Sequence variants of a minibinder against lactoylglutathione lyase

The target is lactoylglutathione lyase from Pseudomonadota.

Target sequence: MLTDLGCTFHHIGIACRDLDAEQAYWEVLGYSLESPEFEDPIQRVRGRFLTGPGPRLELLAPSAEGSPVEGVLKRRTKMYHQAFETREFDRTLAALEDTGARRTAEPAPAIAFGGRRIVFLFLPNGNIIEIVEAA

Starting binder sequence: SKKLQKLIDAVEDYIDKRDSQGKEAKRNLKDNSPENKEKLIKAEVKVTKAMNAMLDAAEELAQ

Structure prediction before any mutation:
């Protein structure tokens, strides 16, 4: 399904409260900062992308009241979502929801992706994925 | 039951907040003015709160 929709891996999302402390330990493991920290007032997160010996990581911390990362931290989940990028954004959402996935909100712009649309989905197996609209 | 009715009410509120957030997100994608961005932020906060309330009601029902 995802391959046929042109979905490619983008990142693993990691929830944390302290971006500096989280980054420092990933650097011990051989990761490094990919780009400057971003803050997204719509998504209410501060984030950093790291690259290294494994998949790209997106570190995310709450930046304002009502941040979705607060719920993830309350449930003690660290690696909480996998993100895919696709040029077939609307078709990918429809296909996923036809299998029982449910969007958590309607697609919205994200600063981390230059204002391109993102959406998170709960999967029937309890995992969370993110779909990112490709340029 | 009372727990089931609470869940039903929470689901309806979440759907309403998601519809409102979707409208504001579409507006912001078309015109990202500071005014439209602030409206979207408020709608995003509301849908997040409604989703968490729905999840809490579901957990109570499963007890």
């Amino acid at each position: 399904m995802l391959t046929d929709l042109g979905c490619t891996f983008h990142h693993i999302g990691i929830a944390c409260r302290d971006l500096d402390a989280e980054q420092a330990y990933w650097e011990v493991l051989g990761y490094s900062l990919e780009s400057p920290e971003f803050e997204d007032p719509i998504q209410r997160v501060r984030g950093r992308f790291l690259t290294g010996p494994g998949p790209r990581l997106e570190l995310l911390a709450p930046s304002a009241e009502g941040s979705p990362v607060e719920g993830v931290l309350k449930r003690r989940t660290k690696m909480y979502h996998q993100a895919f990028e696709t040029r077939e954004f609307d078709r990918t959402l429809a296909a996923l929801e036809d299998t029982g996935a449910r969007r958590t909100a309607e697609p919205a712009p994200a600063i981390a992706f230059g204002g391109r649309r993102i959406v998170f989905l709960f999967l029937p197996n309890g995992n969370i994925i993110e779909i990112v609209e490709a340029a | 039951s009372k727990k089931l009715q609470k869940l039903i009410d929470a689901v309806e509120d979440y759907i309403d907040k998601r519809d409102s957030q979707g409208k504001e997100a579409k507006r912001n994608l078309k015109d990202n003015s500071p005014e439209n961005k602030e409206k979207l932020i408020k709608a995003e906060v509301k849908v997040t709160k409604a989703m968490n309330a729905m999840l809490d009601a579901a957990e109570e029902l499963a007890q």

Nothing here has been measured in an assay; all structures and all effects on binding are a model's predictions.

The first variant carries R18Y, in helix 1 of the binder, and is predicted to be destabilizing for binding relative to the parent sequence, meaning the best design so far, here the starting one. Neither sequence can be placed reliably on the target, so no contact explains the cost of trading a flexible, positively charged side chain for an aromatic one. Arg18 is kept.

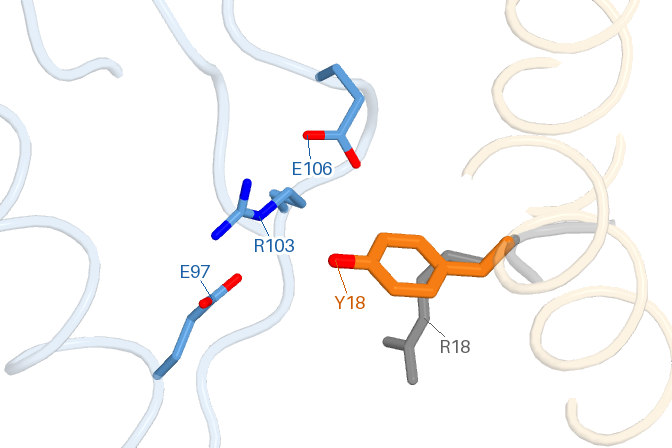
R18Y with the old binder laid onto the new pose, showing the old side chain in gray, the new one in orange and target Glu97, Arg103 and Glu106 in blue. The close-ups each come from a single predicted structure, whose polar contacts are dashed; the text follows the consensus of the predictions, so the two can differ.

Versus the parent sequence, E44I, in helix 2, is predicted to bind worse. The change replaces a carboxylate with a branched hydrocarbon that can form neither salt bridges nor side-chain hydrogen bonds. The binding geometry is uncertain before and after, which leaves the cause open. The binder retains Glu44.

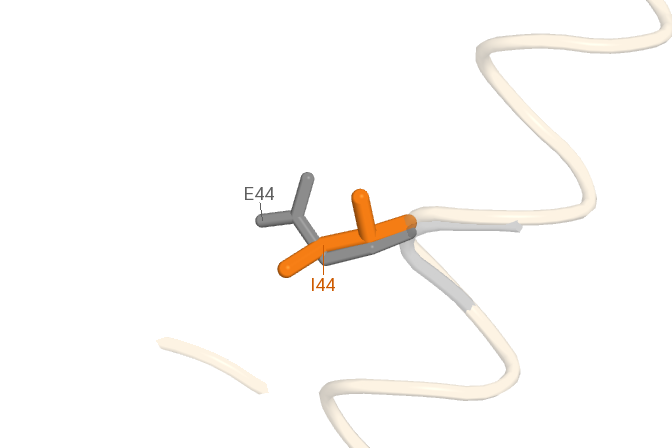
E44I with the old binder laid onto the new pose and no target residue close enough to be drawn.

Relative to the parent sequence, I41Y makes the modelled interaction with the target weaker. Tyrosine brings a larger side chain with a polar tip to this helix 2 position, but neither complex is defined well enough to show whether size or polarity matters. The change is dropped.

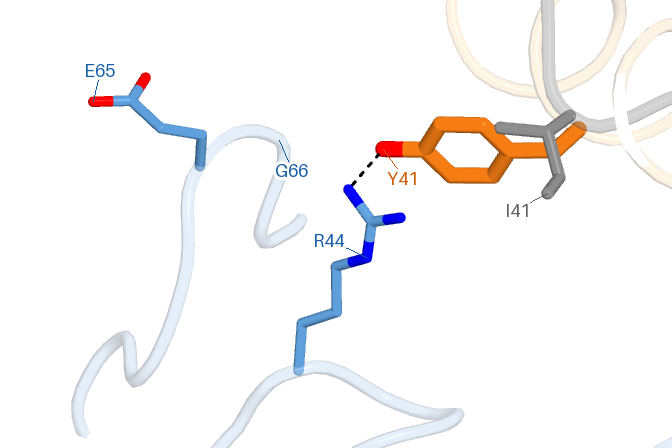
I41Y near target Arg44, Glu65 and Gly66, with the old binder laid onto the new pose.

For L29S, in helix 1, the computed effect on binding is destabilizing. Serine offers much less nonpolar surface than leucine and generally favors a helix less. Either property could contribute, although the placement of both binders is too uncertain to tell. Leu29 stays in the binder.

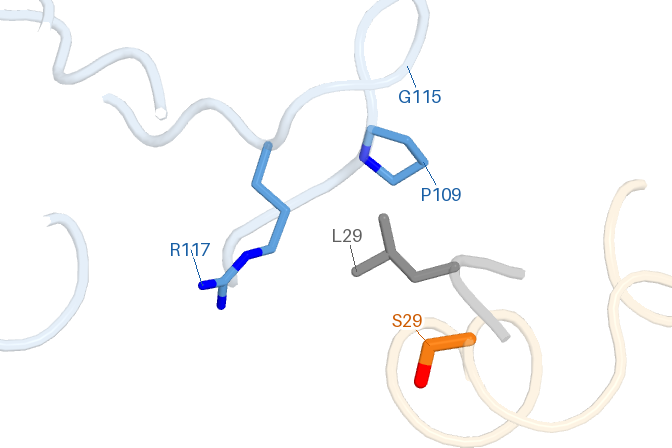
L29S with target Pro109, Gly115 and Arg117.

R18L is expected to bind worse than the parent sequence. Again there is no dependable complex from which to read contacts. Leucine and tyrosine both fall short at this helix 1 position, which suggests that arginine supplies something these uncharged side chains lack. The starting design remains the parent sequence.

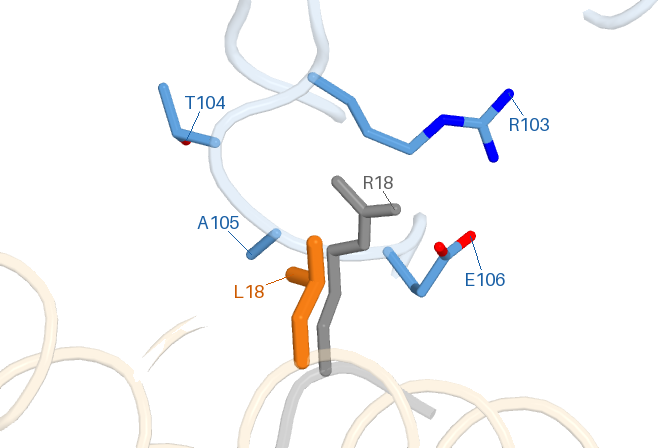
R18L with target Arg103, Thr104, Ala105 and Glu106.

Y14F, in helix 1, makes the predicted interaction much stronger than that of the parent sequence. The binder now adopts a well-defined position, with its Phe14 resting against target Thr104. Since the change removes only the ring hydroxyl, a reasonable inference is that this group is poorly accommodated, through crowding or the cost of shedding water. Y14F is carried forward in the new parent sequence.

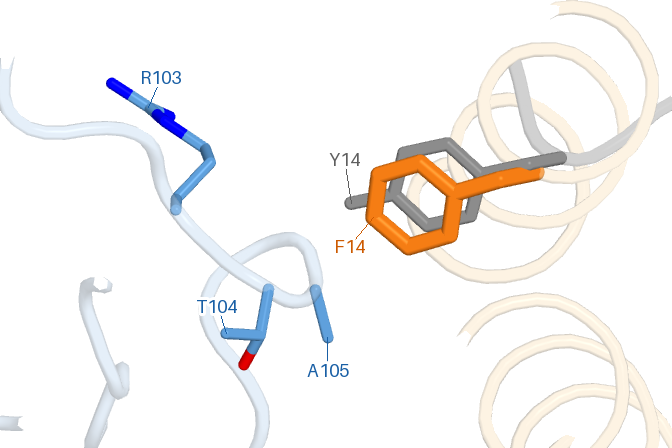
Y14F with target Arg103, Thr104 and Ala105.

The L40I variant, altered in helix 2, is modelled as strongly destabilizing for binding. Leucine and isoleucine both lie against target Ile42 and Pro109, so the contacts do not explain the loss. Isoleucine branches closer to the backbone, which may suit the helix or the local fit less well. The binder keeps Leu40.

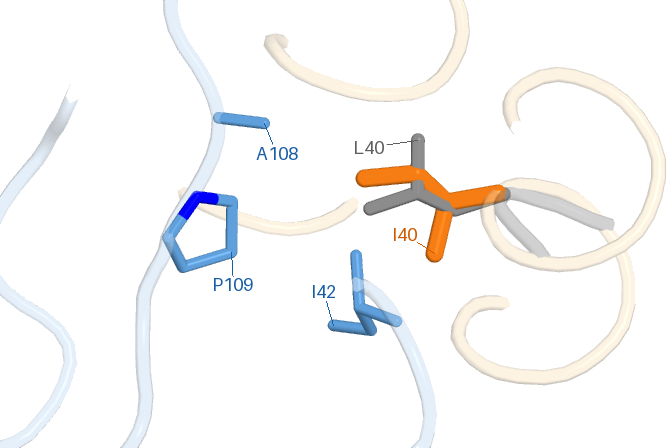
L40I with target Ile42, Ala108 and Pro109.

Compared with the parent sequence, F14Q is predicted to bind far worse. Ring packing against target Thr104 gives way to a hydrogen bond with that residue's backbone, and on the other helix binder Glu44 loses its salt bridge to target Arg44. The new bond apparently does not repay these losses. Together with the tyrosine result, this points to a preference for a wholly nonpolar side chain, and binder Phe14 is retained.

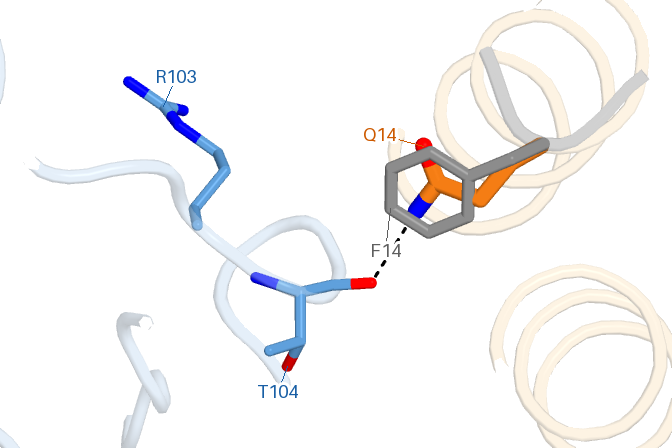
F14Q with target Arg103 and Thr104.

Relative to the parent sequence, M51A makes the computed interaction much weaker. Binder Met51 reaches from helix 2 to target Thr104 and Phe122, whereas alanine maintains no consistent contact. The long, pliable methionine probably fills a space between these residues that a methyl group leaves empty. The change is not kept.

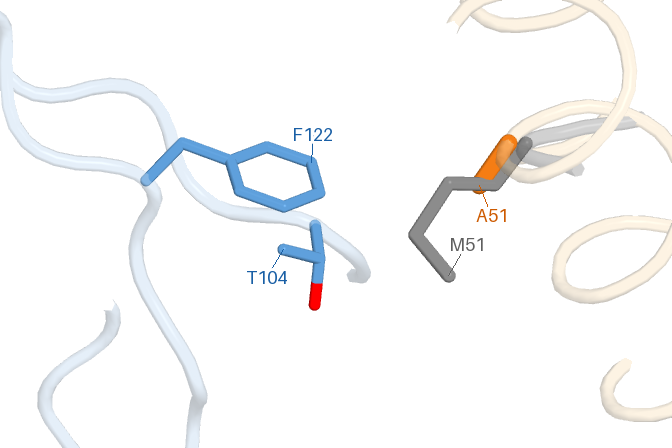
M51A with target Thr104 and Phe122.

With R18L, now made in the Phe14 background, the prediction is a large destabilization of binding. In the parent sequence, binder Arg18 hydrogen-bonds to the backbone of target Arg103 and lies along Arg103 and Ala105. The variant has no reliable placement. A leucine side chain cannot donate that hydrogen bond, which may account for the result, and the binder keeps its arginine.

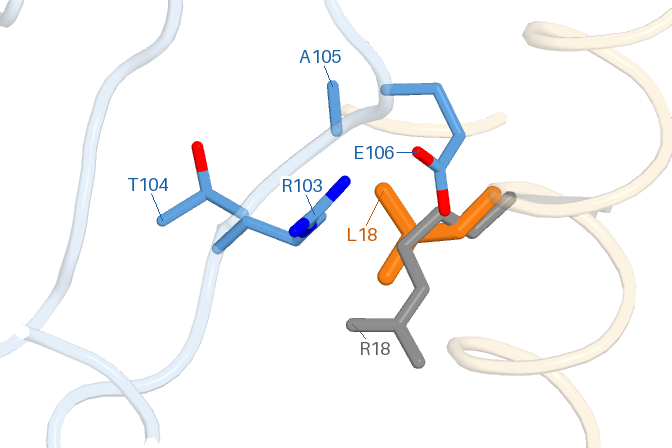
R18L near target Arg103, Thr104, Ala105 and Glu106, with the variant laid onto the earlier design's pose.

Versus the parent sequence, T48N binds far worse in the model. Binder Thr48, in helix 2, forms a hydrogen bond with target Arg44 and sits against target Pro68; with asparagine, the complex becomes uncertain. Asparagine can also form hydrogen bonds, so the advantage of threonine may be its compact pairing of a hydroxyl with a methyl group. Threonine is retained.

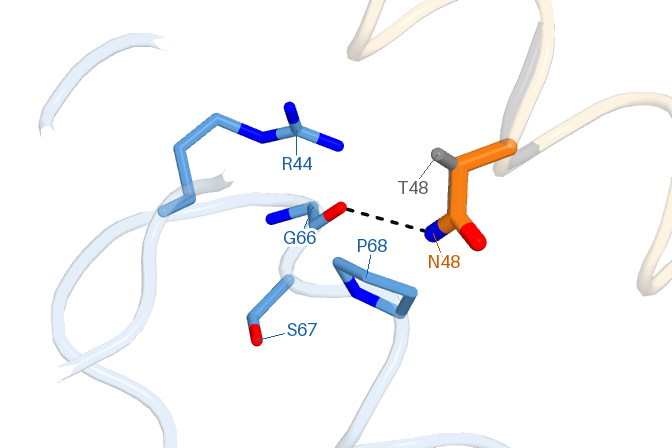
T48N with target Arg44, Gly66, Ser67 and Pro68.

I41V leaves the predicted interaction much weaker than in the parent sequence. Binder Ile41 covers target Pro41 and Ile42, and shortening it by one carbon leaves the binder without a well-defined position. Since tyrosine also fares worse in the starting background, this nonpolar patch may call for a closely matched size. The parent sequence is unchanged.

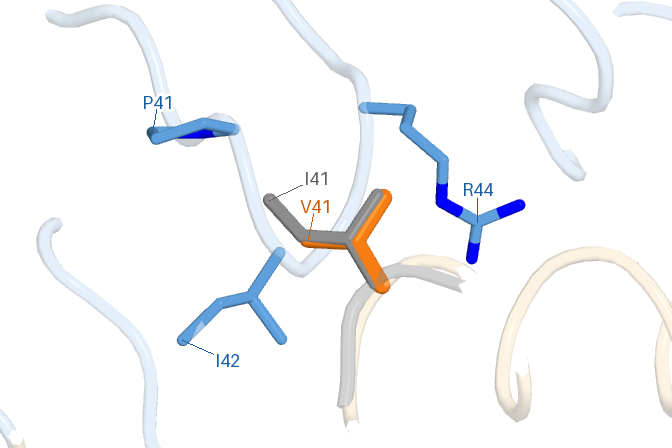
I41V with target Pro41, Ile42 and Arg44.

The variant carrying E44G is computed to be strongly destabilizing for binding. Binder Glu44 lays its side chain against target Ile42 and pairs its charge with target Arg44. Glycine can do neither and tends to loosen helices, and the variant cannot be positioned with confidence. The earlier loss with isoleucine is consistent with a role for the charge. Glutamate stays.

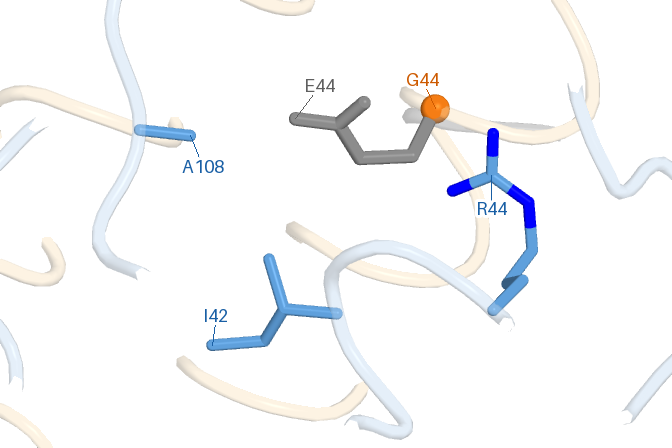
E44G with target Ile42, Arg44 and Ala108.

Against the parent sequence, Q21K, in helix 1, is expected to bind far worse. Binder Gln21 contacts target Ala105 and Glu106 and hydrogen-bonds to the backbone of the latter, while the lysine variant has no trustworthy geometry. A nearby glutamate might seem to invite a positive charge, but the existing bond is to its main chain, which the neutral amide probably fits better. The change is discarded.

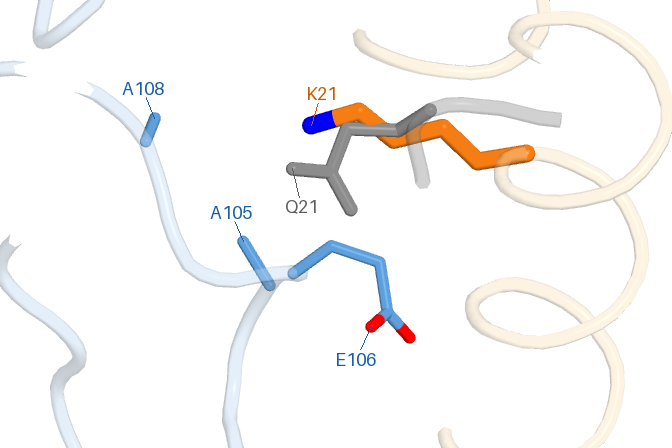
Q21K with target Ala105, Glu106 and Ala108.

Relative to the parent sequence, R18K makes the modelled interaction much weaker. Binder Arg18 bonds to the main chain of target Arg103 and also touches target Ala105, but with lysine the binder's position is unresolved. Positive charge alone therefore seems insufficient. The flat guanidinium group, with its reach and several hydrogen-bond donors, may be what lysine, leucine and tyrosine all fail to replace. Arginine remains.

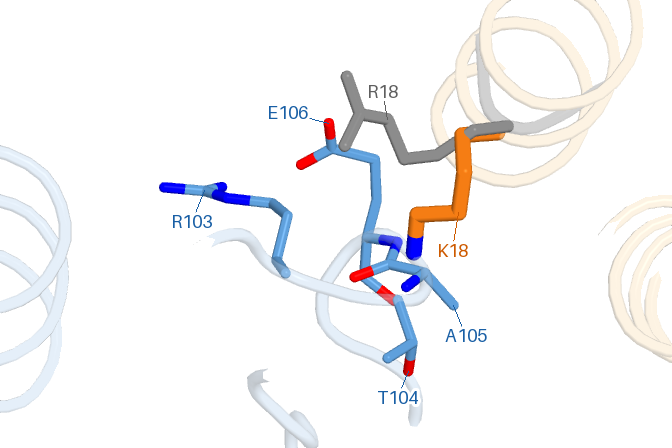
R18K near target Arg103, Thr104, Ala105 and Glu106, with the variant laid onto the earlier design's pose.

For A25Y, the predicted effect on binding is strongly destabilizing. Binder Ala25, in helix 1, sits directly against target Ala108, and with tyrosine the arrangement of the two chains is no longer clear. Contact between alanines implies a close approach, with probably too little room for a ring. Alanine is kept.

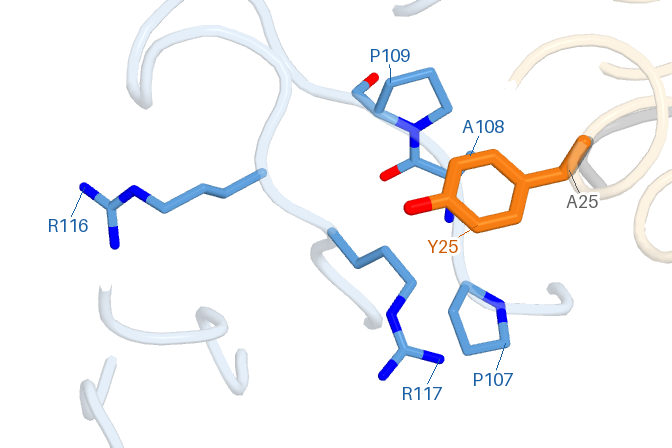
A25Y near target Pro107, Ala108, Pro109, Arg116 and Arg117, with the variant laid onto the earlier design's pose.

Versus the parent sequence, V45D, in helix 2, is computed to bind far worse. Binder Val45 leans on target Arg44, whereas the aspartate variant yields no dependable complex. Although aspartate could in principle pair with arginine, it removes nonpolar surface, favors helices poorly and adds a negative charge beside binder Glu44, any of which might contribute. The binder retains valine.

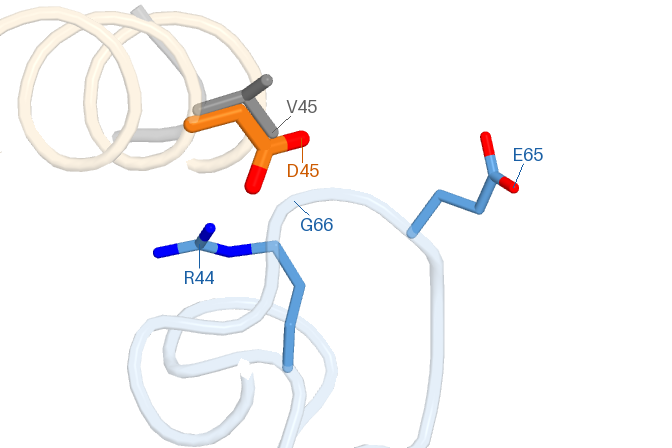
V45D near target Arg44, Glu65 and Gly66, with the variant laid onto the earlier design's pose.

Relative to the parent sequence, V47N, in helix 2, makes the predicted interaction stronger. Binder Val47 only grazes target Thr104 and Ala105, while asparagine forms a hydrogen bond to the backbone of Thr104. Binder Lys49 also gains a salt bridge with target Glu65. The amide probably helps by giving the target loop's main chain a polar partner that valine cannot supply. V47N joins Y14F in the parent sequence.

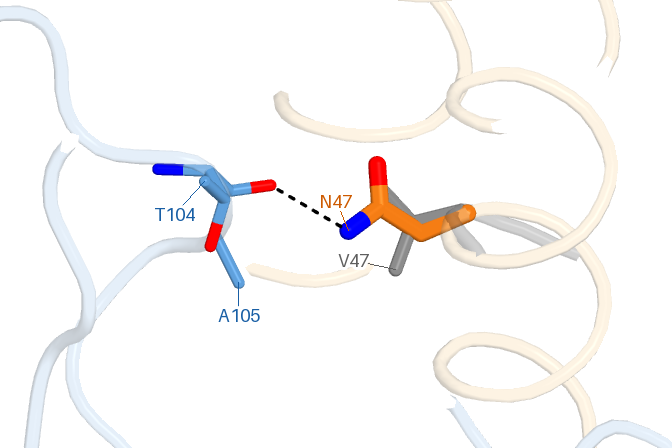
V47N with target Thr104 and Ala105.

The N28Y variant, altered in helix 1, is modelled as stabilizing for binding. Binder Asn28 scarcely reaches target Ile42 and Pro109, whereas tyrosine lies against both. The salt bridge between binder Lys49 and target Glu65 disappears, so covering these nonpolar residues with a ring appears to outweigh that loss. N28Y is carried forward.

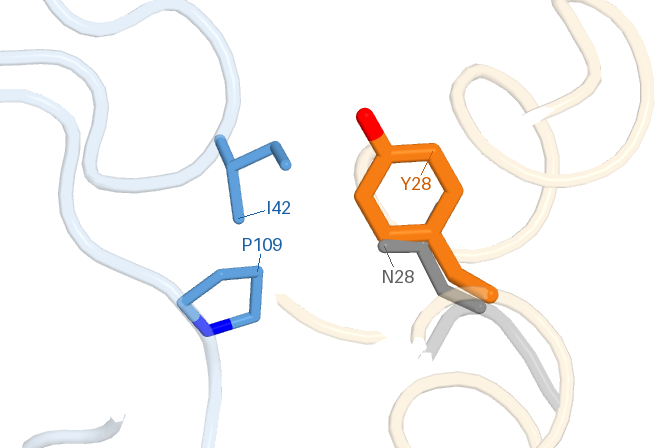
N28Y with target Ile42 and Pro109.

The best design overall is Y14F/N28Y/V47N. It has a confidently modelled interface and is predicted to bind far better than the starting sequence.

Final binder sequence: SKKLQKLIDAVEDFIDKRDSQGKEAKRYLKDNSPENKEKLIKAEVKNTKAMNAMLDAAEELAQ

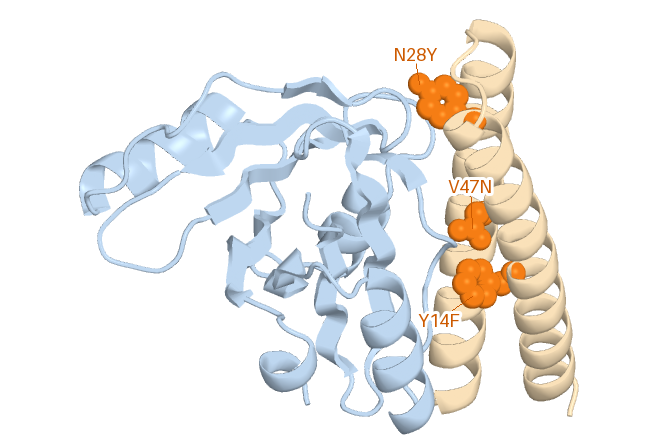
The whole final complex, with the target in pale blue, the binder in pale orange and the side chains changed by Y14F/N28Y/V47N as orange spheres.

The predictions favor a binder that meets the target loop from Arg103 to Pro109 with both nonpolar packing and hydrogen bonds to its main chain. Around target Thr104, this means a ring without a hydroxyl at binder position 14, a long nonpolar methionine at 51 and an asparagine amide at 47. Binder Arg18 and Gln21 supply further backbone bonds, and a small side chain at 25 suits the close approach to target Ala108.

On the nonpolar surface formed by target Pro41, Ile42 and Pro109, the preferred binder residues are Tyr28, Leu29, Leu40 and Ile41. Target Arg44 is best served, among the variants tried, by a carboxylate at binder position 44, a threonine hydroxyl at 48 and valine rather than aspartate at 45. Binder Lys37 also touches target Pro41 and Ile42, and binder Asn52, Leu55, Asp56 and Glu59 gather around target Arg75, but no variant tests their contributions.

The predictions disfavor polar groups at binder position 14, bulk at 25, smaller side chains at 29 or 51, and loss of the charge at 44. Even modest substitutions, namely lysine at 18 or 21, isoleucine at 40, valine at 41 and asparagine at 48, carry large predicted costs, which suggests that this surface calls for a match in shape as well as in chemical class.